FliW is a bacterial flagellar assembly factor, and the target here is the Ammoniphilus protein, or possibly one domain of it. The site is a largely hydrophobic patch of strands and loops, with a few acidic residues in the loops.

Target sequence: MIIITPMFGQVEVEESRVISFPNGVPGFPDSKTFVFMDLPDTSFQIMQSTEDELYFFVINPFEFFKKYEIVIPDAVIESLKIQKEEDVAIYNIVTIKDDLSQSTANMQAPIIINARSCQGKQHVLSDSKYSIRQPLFTPIAAQAVSE

Starting nanobody: QVQLQESGGGLVQAGGSLRLSCAASGNISSLLLMGWYRQAPGKERELVASILLERFTNYADSVKGRFTISRDNAKNTVYLQMNSLKPEDTAVYYCAADDLLRRPLGGQGLTGMDYWGQGTQVTVSS

Predicted complex (target, then binder):
């Protein structure tokens, strides 16, 4: 299929790569199909709607935060048809700032994907210890520079 | 409101060069992705080049190696350097920008280019 993306223009994608979000994502309940594309030479990916120009920057949270843990409720496991842990992919939405070092991730609401069923959901964790605006980068300047 | 104003278009011979400029004004501190699009008569508008912040660039295959996008945040201006121009590059060129502050959920989702310039004509003669 051919999709129009703000970042890459017109892109041909295989339908087998499309991930279904039956309930959409929060704030965008009518956007129900997405593909994930690499942003070259970065740790970011683009979560691109196949239905319009909507997109999100996302990260693999385990590459940034080794202690990140989530408990997936049984209801989510069942709705996504998760059978094996190895079939699960996790992404977190990023807010990119004009100063890239100030960018943050929503660690309270991971995107949970069953790569086998090609189904996904953004799930809000019940554990309040995670931030919706978690800094992604250890600022080198934060050690040496006052506010 | 953000306003985008293109300049630098014109008539040039094949093999020549032009530099397009797009000056942004208004509340511009949240412009994340900026780009150049073009539309030839009877064709759909296509992305020519995009730049995320000042760093991450993307180009249409038809212009890769010939065109260079750059951004000067101090002047709030994005540029398109067009070298080795061909007659098929003839089009109206539009500057576009995506405004993070206009997102419904506080900037988590990006909905494509929010602002568009009026366009500038580039004509490449054989």
């Amino acid at each position: 299929m051919i999709i129009i993306t703000p970042m890459f223009g017109q892109v041909e994608v295989e339908e087998s790569r499309v991930i279904s979000f039956p309930n959409g994502v929060p704030g965008f309940p009518d956007s129900k199909t997405f593909v994930f594309m690499d942003l070259p030479d970065t740790s970011f990916q683009i979560m691109q709607s196949t239905e319009d120009e909507l997109y999100f920057f996302v990260i693999n949270p385990f590459e940034f935060f080794k202690k990140y843990e989530i408990v997936i409720p049984d209801a989510v496991i069942e709705s996504l048809k998760i059978q094996k842990e190895e079939d699960v992919a996790i992404y977190n939405i990023v807010t990119i700032k004009d100063d890239l070092s100030q960018s943050t991730a929503n660690m309270q609401a991971p995107i949970i994907i069953n790569a086998r069923s090609c189904q996904g959901k953004q799930h809000v964790l019940s554990d309040s210890k995670y931030s919706i605006r978690q800094p992604l980068f250890t600022p080198i300047a934060a050690q040496a520079v006052s506010e | 409101q953000v306003q985008l104003q293109e300049s630098g278009g014109g008539l040039v011979q094949a093999g020549g060069s032009l530099r397009l400029s797009c000056a942004a004004s208004g509340n511009i501190s949240s412009l994340l992705l900026m780009g150049w699009y073009r539309q030839a008569p009877g064709k759909e508008r296509e992305l020519v080049a995009s730049i995320l912040l000042e760093r991450f660039t993307n180009y249409a295959d038809s212009v890769k190696g010939r065109f260079t996008i750059s951004r000067d945040n101090a002047k709030n201006t994005v540029y398109l350097q067009m070298n080795s121009l061909k007659p098929e590059d003839t089009a109206v060129y539009y500057c576009a920008a995506d405004d993070l502050l206009r997102r419904p959920l506080g900037g988590q989702g990006l909905t494509g280019m929010d602002y568009w310039g009026q366009g500038t004509q580039v004509t490449v003669s054989s």

Residues are numbered sequentially along each chain, not by an antibody scheme. Every structure is a prediction, and effects on binding are computed from these models rather than measured. Each step modifies the parent sequence, meaning the best design so far.

## Step 1: L110→E

In the binder's CDR3, L110 lies against target Y55 and F57 and shares a backbone hydrogen bond with Y55. Glutamate here ranks far lower, and the complex cannot be modelled reliably. A charge is probably costly to bury against these aromatic rings.

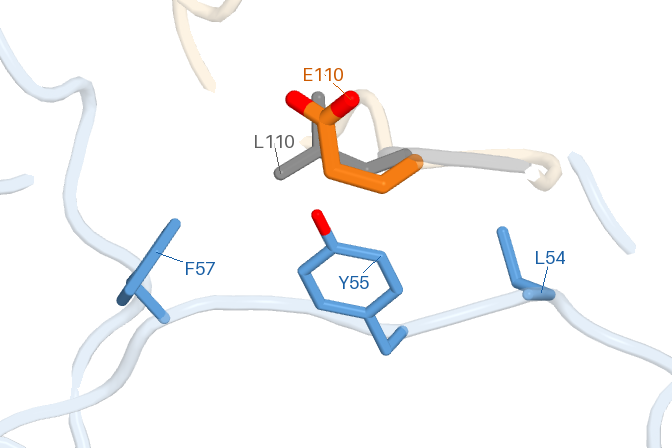
L110→E, with the old side chain in gray, the new one in orange, and target L54, Y55 and F57 in blue. Only one of the repeated predictions is pictured each time, with dashes for its possible hydrogen bonds; the description keeps to bonds found in a majority of the models.

## Step 2: Q108→A

Nearby, binder Q108 rests on target I93. Shortening it to alanine is predicted to improve binding, and the substitution is kept. A108 only brushes target Y55, F56 and I93 through T95, so the benefit may come from removing a long polar group from mostly nonpolar surroundings.

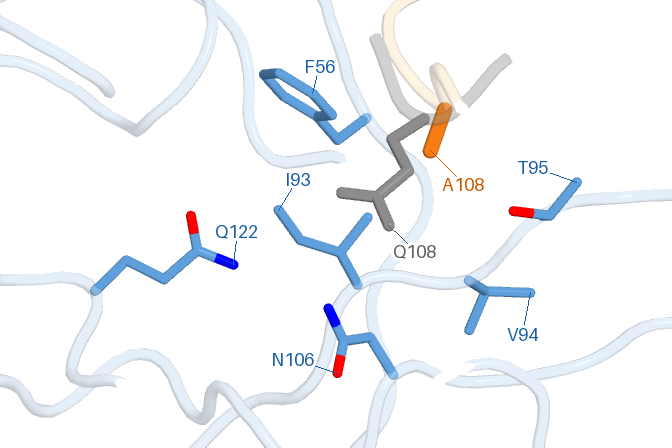
Q108→A beside target F56, I93, V94 and T95.

## Step 3: L52→F

CDR2 residue L52 contacts target M7 and F57. With phenylalanine, predicted binding is greatly reduced, so leucine stays. No dependable docking emerges, leaving no contacts to explain why the ring fares badly in this parent sequence.

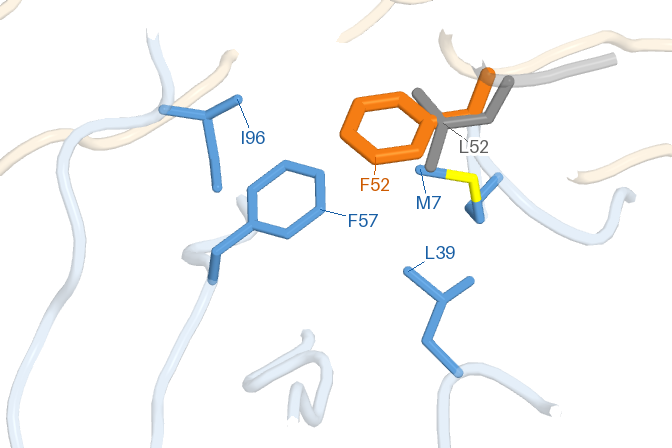
L52→F among target M7, L39, F57 and I96.

## Step 4: L33→W/N58→I

L33 in CDR1 touches target P6 and M7, while N58 in CDR2 meets target F8 and hydrogen bonds to its backbone. The pair ranks far lower, and the binder's placement becomes uncertain. Tryptophan may be too large, and isoleucine's side chain cannot hydrogen bond, but either could be responsible.

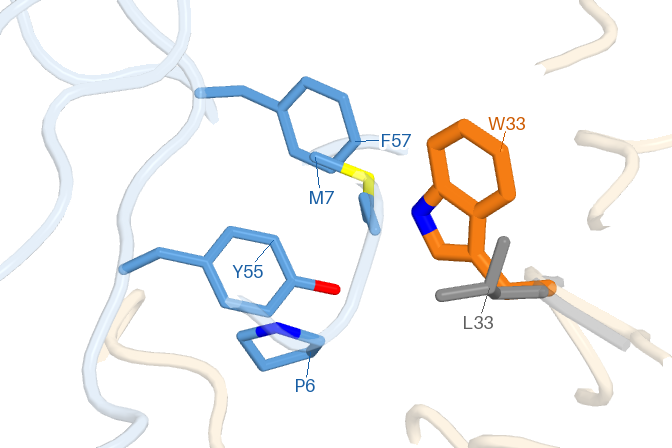
L33→W with target P6, M7, Y55 and F57.

## Step 5: R55→H/N58→H/T111→R

Binder R55 has no consistent partner, N58 holds target F8, and T111 grazes target E53, L54 and Y55. Together the substitutions rank higher, and all three enter the parent sequence.

H58 preserves both interactions with F8, H55 remains free, and R111 makes light contacts that include target D52 and E53. Binder D98 loses a hydrogen bond to target Y55. Histidine may fit F8 better, or arginine may suit the acidic loop; this step cannot separate them.

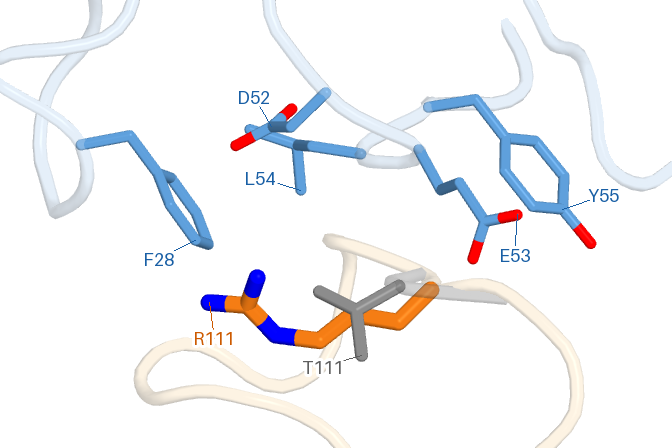
T111→R near target F28, D52, E53, L54 and Y55.

## Step 6: L110→I/G112→F

Binder L110 sits on target Y55 and F57, and G112 skims target P6 and E53. This combination is predicted to impair binding severely and yields no trustworthy complex. Branching near the backbone at 110, or a ring replacing flexible glycine, could disturb CDR3.

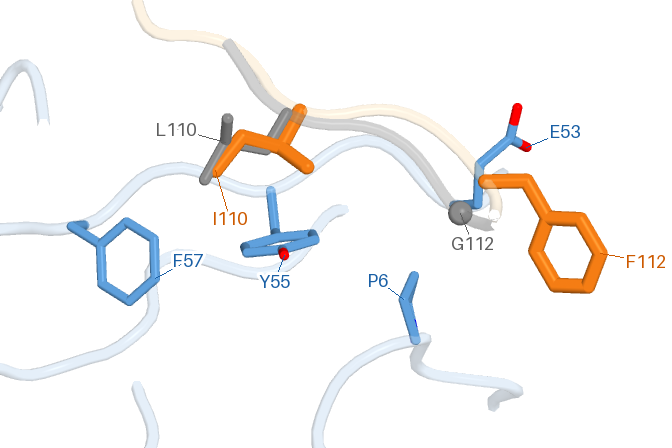
L110→I/G112→F with target P6, E53, Y55 and F57.

## Step 7: R103→V/R111→N/G112→H

In CDR3, R103 makes no lasting contact, while R111 and G112 lightly touch target P6 and the region around E53. The variant ranks far lower and is dropped.

Yet V103 now meets target F28, H112 meets target E53, and binder D98 regains its hydrogen bond, although binder L100 loses its hold on target D98. The contacts do not readily explain so large a fall.

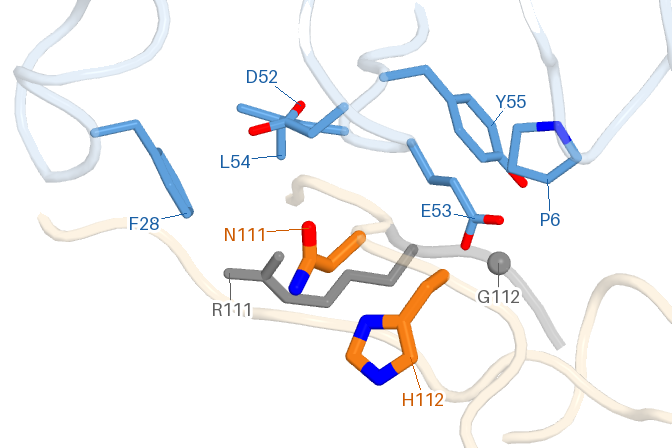
R111→N/G112→H near target P6, D52, E53 and L54.

## Step 8: R111→T

This reversion removes the binder arginine that loosely borders target D52 and E53. Predicted binding is essentially unchanged, and the parent sequence retains R111. Threonine just reaches target E53 and L54, and its similar showing suggests that arginine contributes little to the gain in step 5.

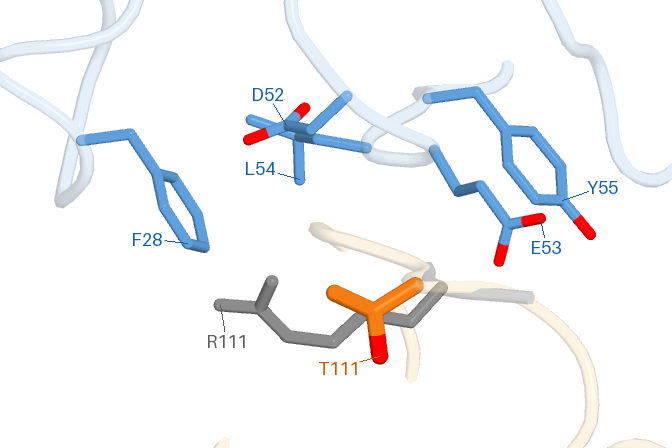
R111→T beside target D52, E53, L54 and Y55.

## Step 9: L52→F/G109→A

Binder L52 touches target M7 and F57, and G109 is in faint contact with target F28 and L54 through F56. Predicted binding is improved, and both substitutions carry forward.

F52 adds target I96 to its partners, while A109 settles against target F28 and F56. The binder's own F56 gains target F44 and F57. Fuller hydrophobic packing is a plausible cause. Given step 3, F52 appears to depend on its background, whether A109 or the substitutions from step 5.

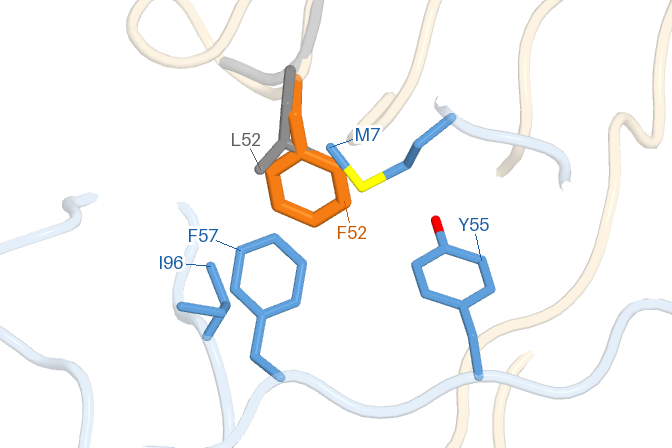
L52→F with target M7, Y55, F57 and I96.

## Step 10: L100→P

Binder L100 now only grazes target D98. Proline ranks higher and joins the parent sequence. It has no regular target contact itself, but binder G107 gains a backbone hydrogen bond with target I96, and binder L32 reaches target D98. Proline may help by holding CDR3 in a suitable shape.

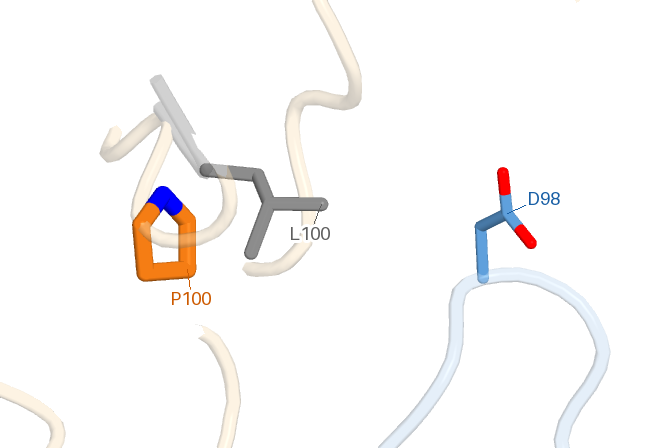
L100→P near target D98.

## Step 11: F52→V/H58→I/G107→Y

Binder F52 spans target M7, F57 and I96, while H58 and G107 hydrogen bond to the target backbone at F8 and I96, respectively. Replacing all three sharply reduces predicted binding.

V52 retains only M7, and both hydrogen bonds disappear. These losses probably outweigh a new salt bridge from binder R111 to target D52, though their individual costs are unknown.

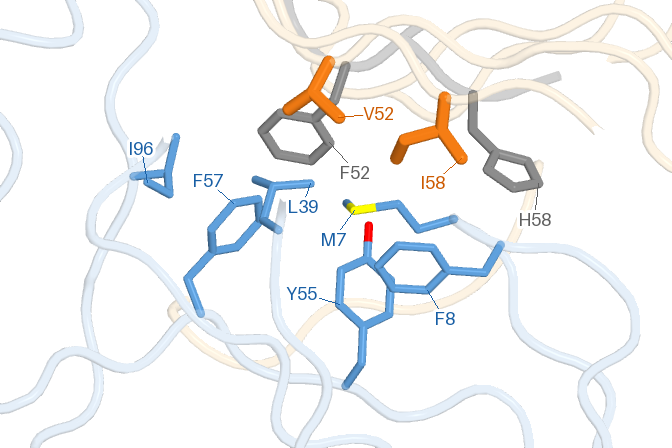
F52→V/H58→I among target M7, F8, F57 and I96.

## Step 12: S50→Y

The small CDR2 residue S50 hydrogen bonds to the backbone of target M7. Tyrosine ranks far lower, with no convincing bound arrangement. It also carries a hydroxyl, but on a ring probably too bulky for this space.

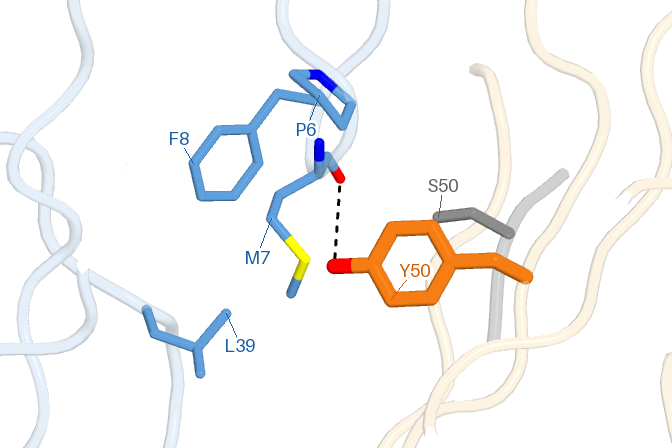
S50→Y with target P6, M7, F8 and L39.

## Step 13: H55→R

By now, binder H55 leans on target L100. Restoring arginine leaves the ranking about level, so histidine stays. R55 makes only glancing contact with that leucine, suggesting that the interaction matters little. Together with step 8, this points indirectly to H58 as the useful part of step 5.

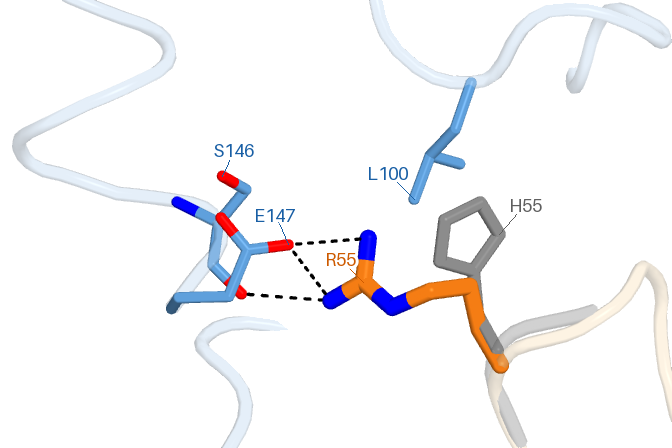
H55→R near target L100, S146 and E147.

## Step 14: S50→V/G106→L/L110→K

Binder S50 bonds to target M7, G106 brushes target T95, and L110 covers target Y55 and F57. Predicted binding falls steeply, and no reliable complex results. Losing serine's hydroxyl, crowding the glycine position and placing a charge against aromatic rings are all possible causes.

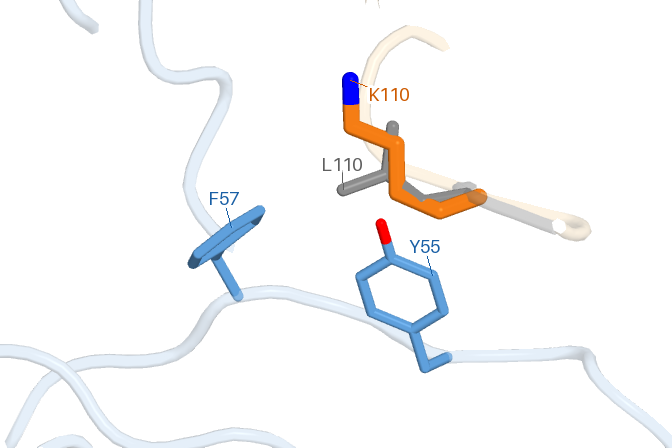
L110→K beside target Y55 and F57.

## Step 15: S50→A

Alanine removes just the hydroxyl that links binder S50 to the backbone of target M7. The substitution is predicted to impair binding, though less than tyrosine does. A50 scarcely contacts target P6 and M7. Because it adds no bulk, the hydrogen bond itself seems valuable, and serine remains.

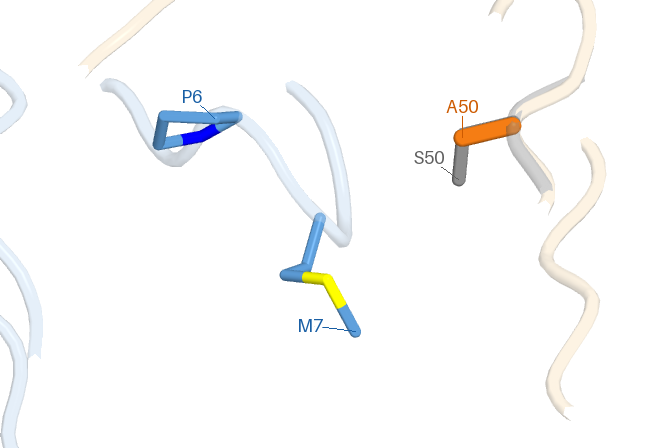
S50→A with target P6 and M7.

## Step 16: L101→F

CDR3 residue L101 lies against target D98. Phenylalanine makes no appreciable difference to predicted binding and is not adopted. Its ring spreads across target I96, K97 and D98, while binder S30 replaces L32 against D98. Wider contact with this partly charged loop apparently brings little net benefit.

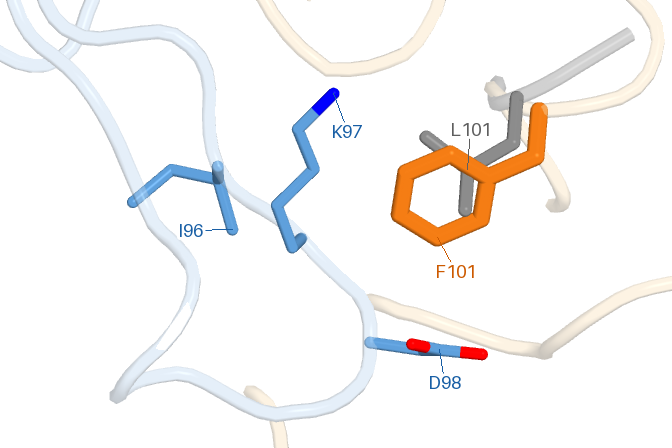
L101→F beside target I96, K97 and D98.

## Step 17: L53→E/L110→I

Binder L53 contacts target D98 and L100, and L110 engages target Y55 and F57. The double substitution ranks far below the parent sequence.

I110 keeps leucine's partners and backbone hydrogen bond. E53, however, loses target D98, as does binder L32, and binder F52 loses target I96. Repulsion between E53 and that aspartate is plausible, but isoleucine also appears in step 6 and may share the blame.

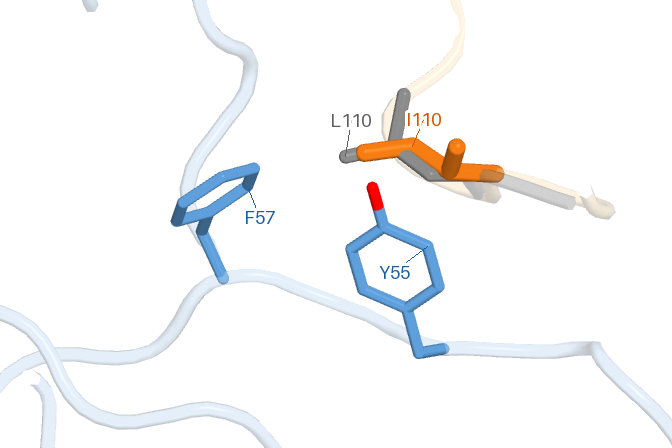
L110→I with target Y55 and F57.

## What FliW wants from a binder

The best design is the one from step 10, which ranks far above the start and carries L52→F/R55→H/N58→H/L100→P/Q108→A/G109→A/T111→R.

Final sequence: QVQLQESGGGLVQAGGSLRLSCAASGNISSLLLMGWYRQAPGKERELVASIFLEHFTHYADSVKGRFTISRDNAKNTVYLQMNSLKPEDTAVYYCAADDPLRRPLGGAALRGMDYWGQGTQVTVSS

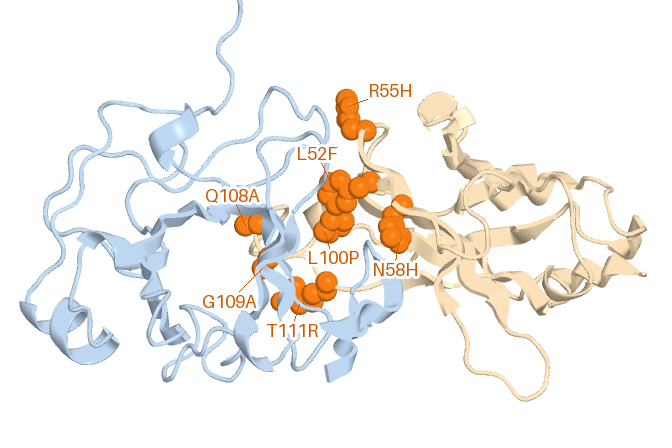
The final complex, with the target in pale blue, the binder in pale orange, and side chains that differ from the start as orange spheres.

The predictions favor hydrophobic coverage of target M7, Y55, F57 and I96, supplied by binder L110 and, in the final background, F52. Binder L32, L33, L47, L53 and F56 extend that surface. In CDR3, they favor alanine at 108, alanine at 109 alongside F52, and proline at 100.

Hydrogen bonds to the target backbone complete the modelled interface, through a small serine at binder position 50, histidine at 58, and the main chain at 107 and 110. Binder positions 55, 101 and 111 tolerate the alternatives tested individually.

The predictions argue against glutamate at binder position 110 and against enlarging S50 or removing its hydroxyl. With less certainty, since these come only in combinations, they also disfavor bulky rings at 33, 107 and 112, isoleucine at 58, isoleucine or lysine at 110, and an acidic side chain facing target D98.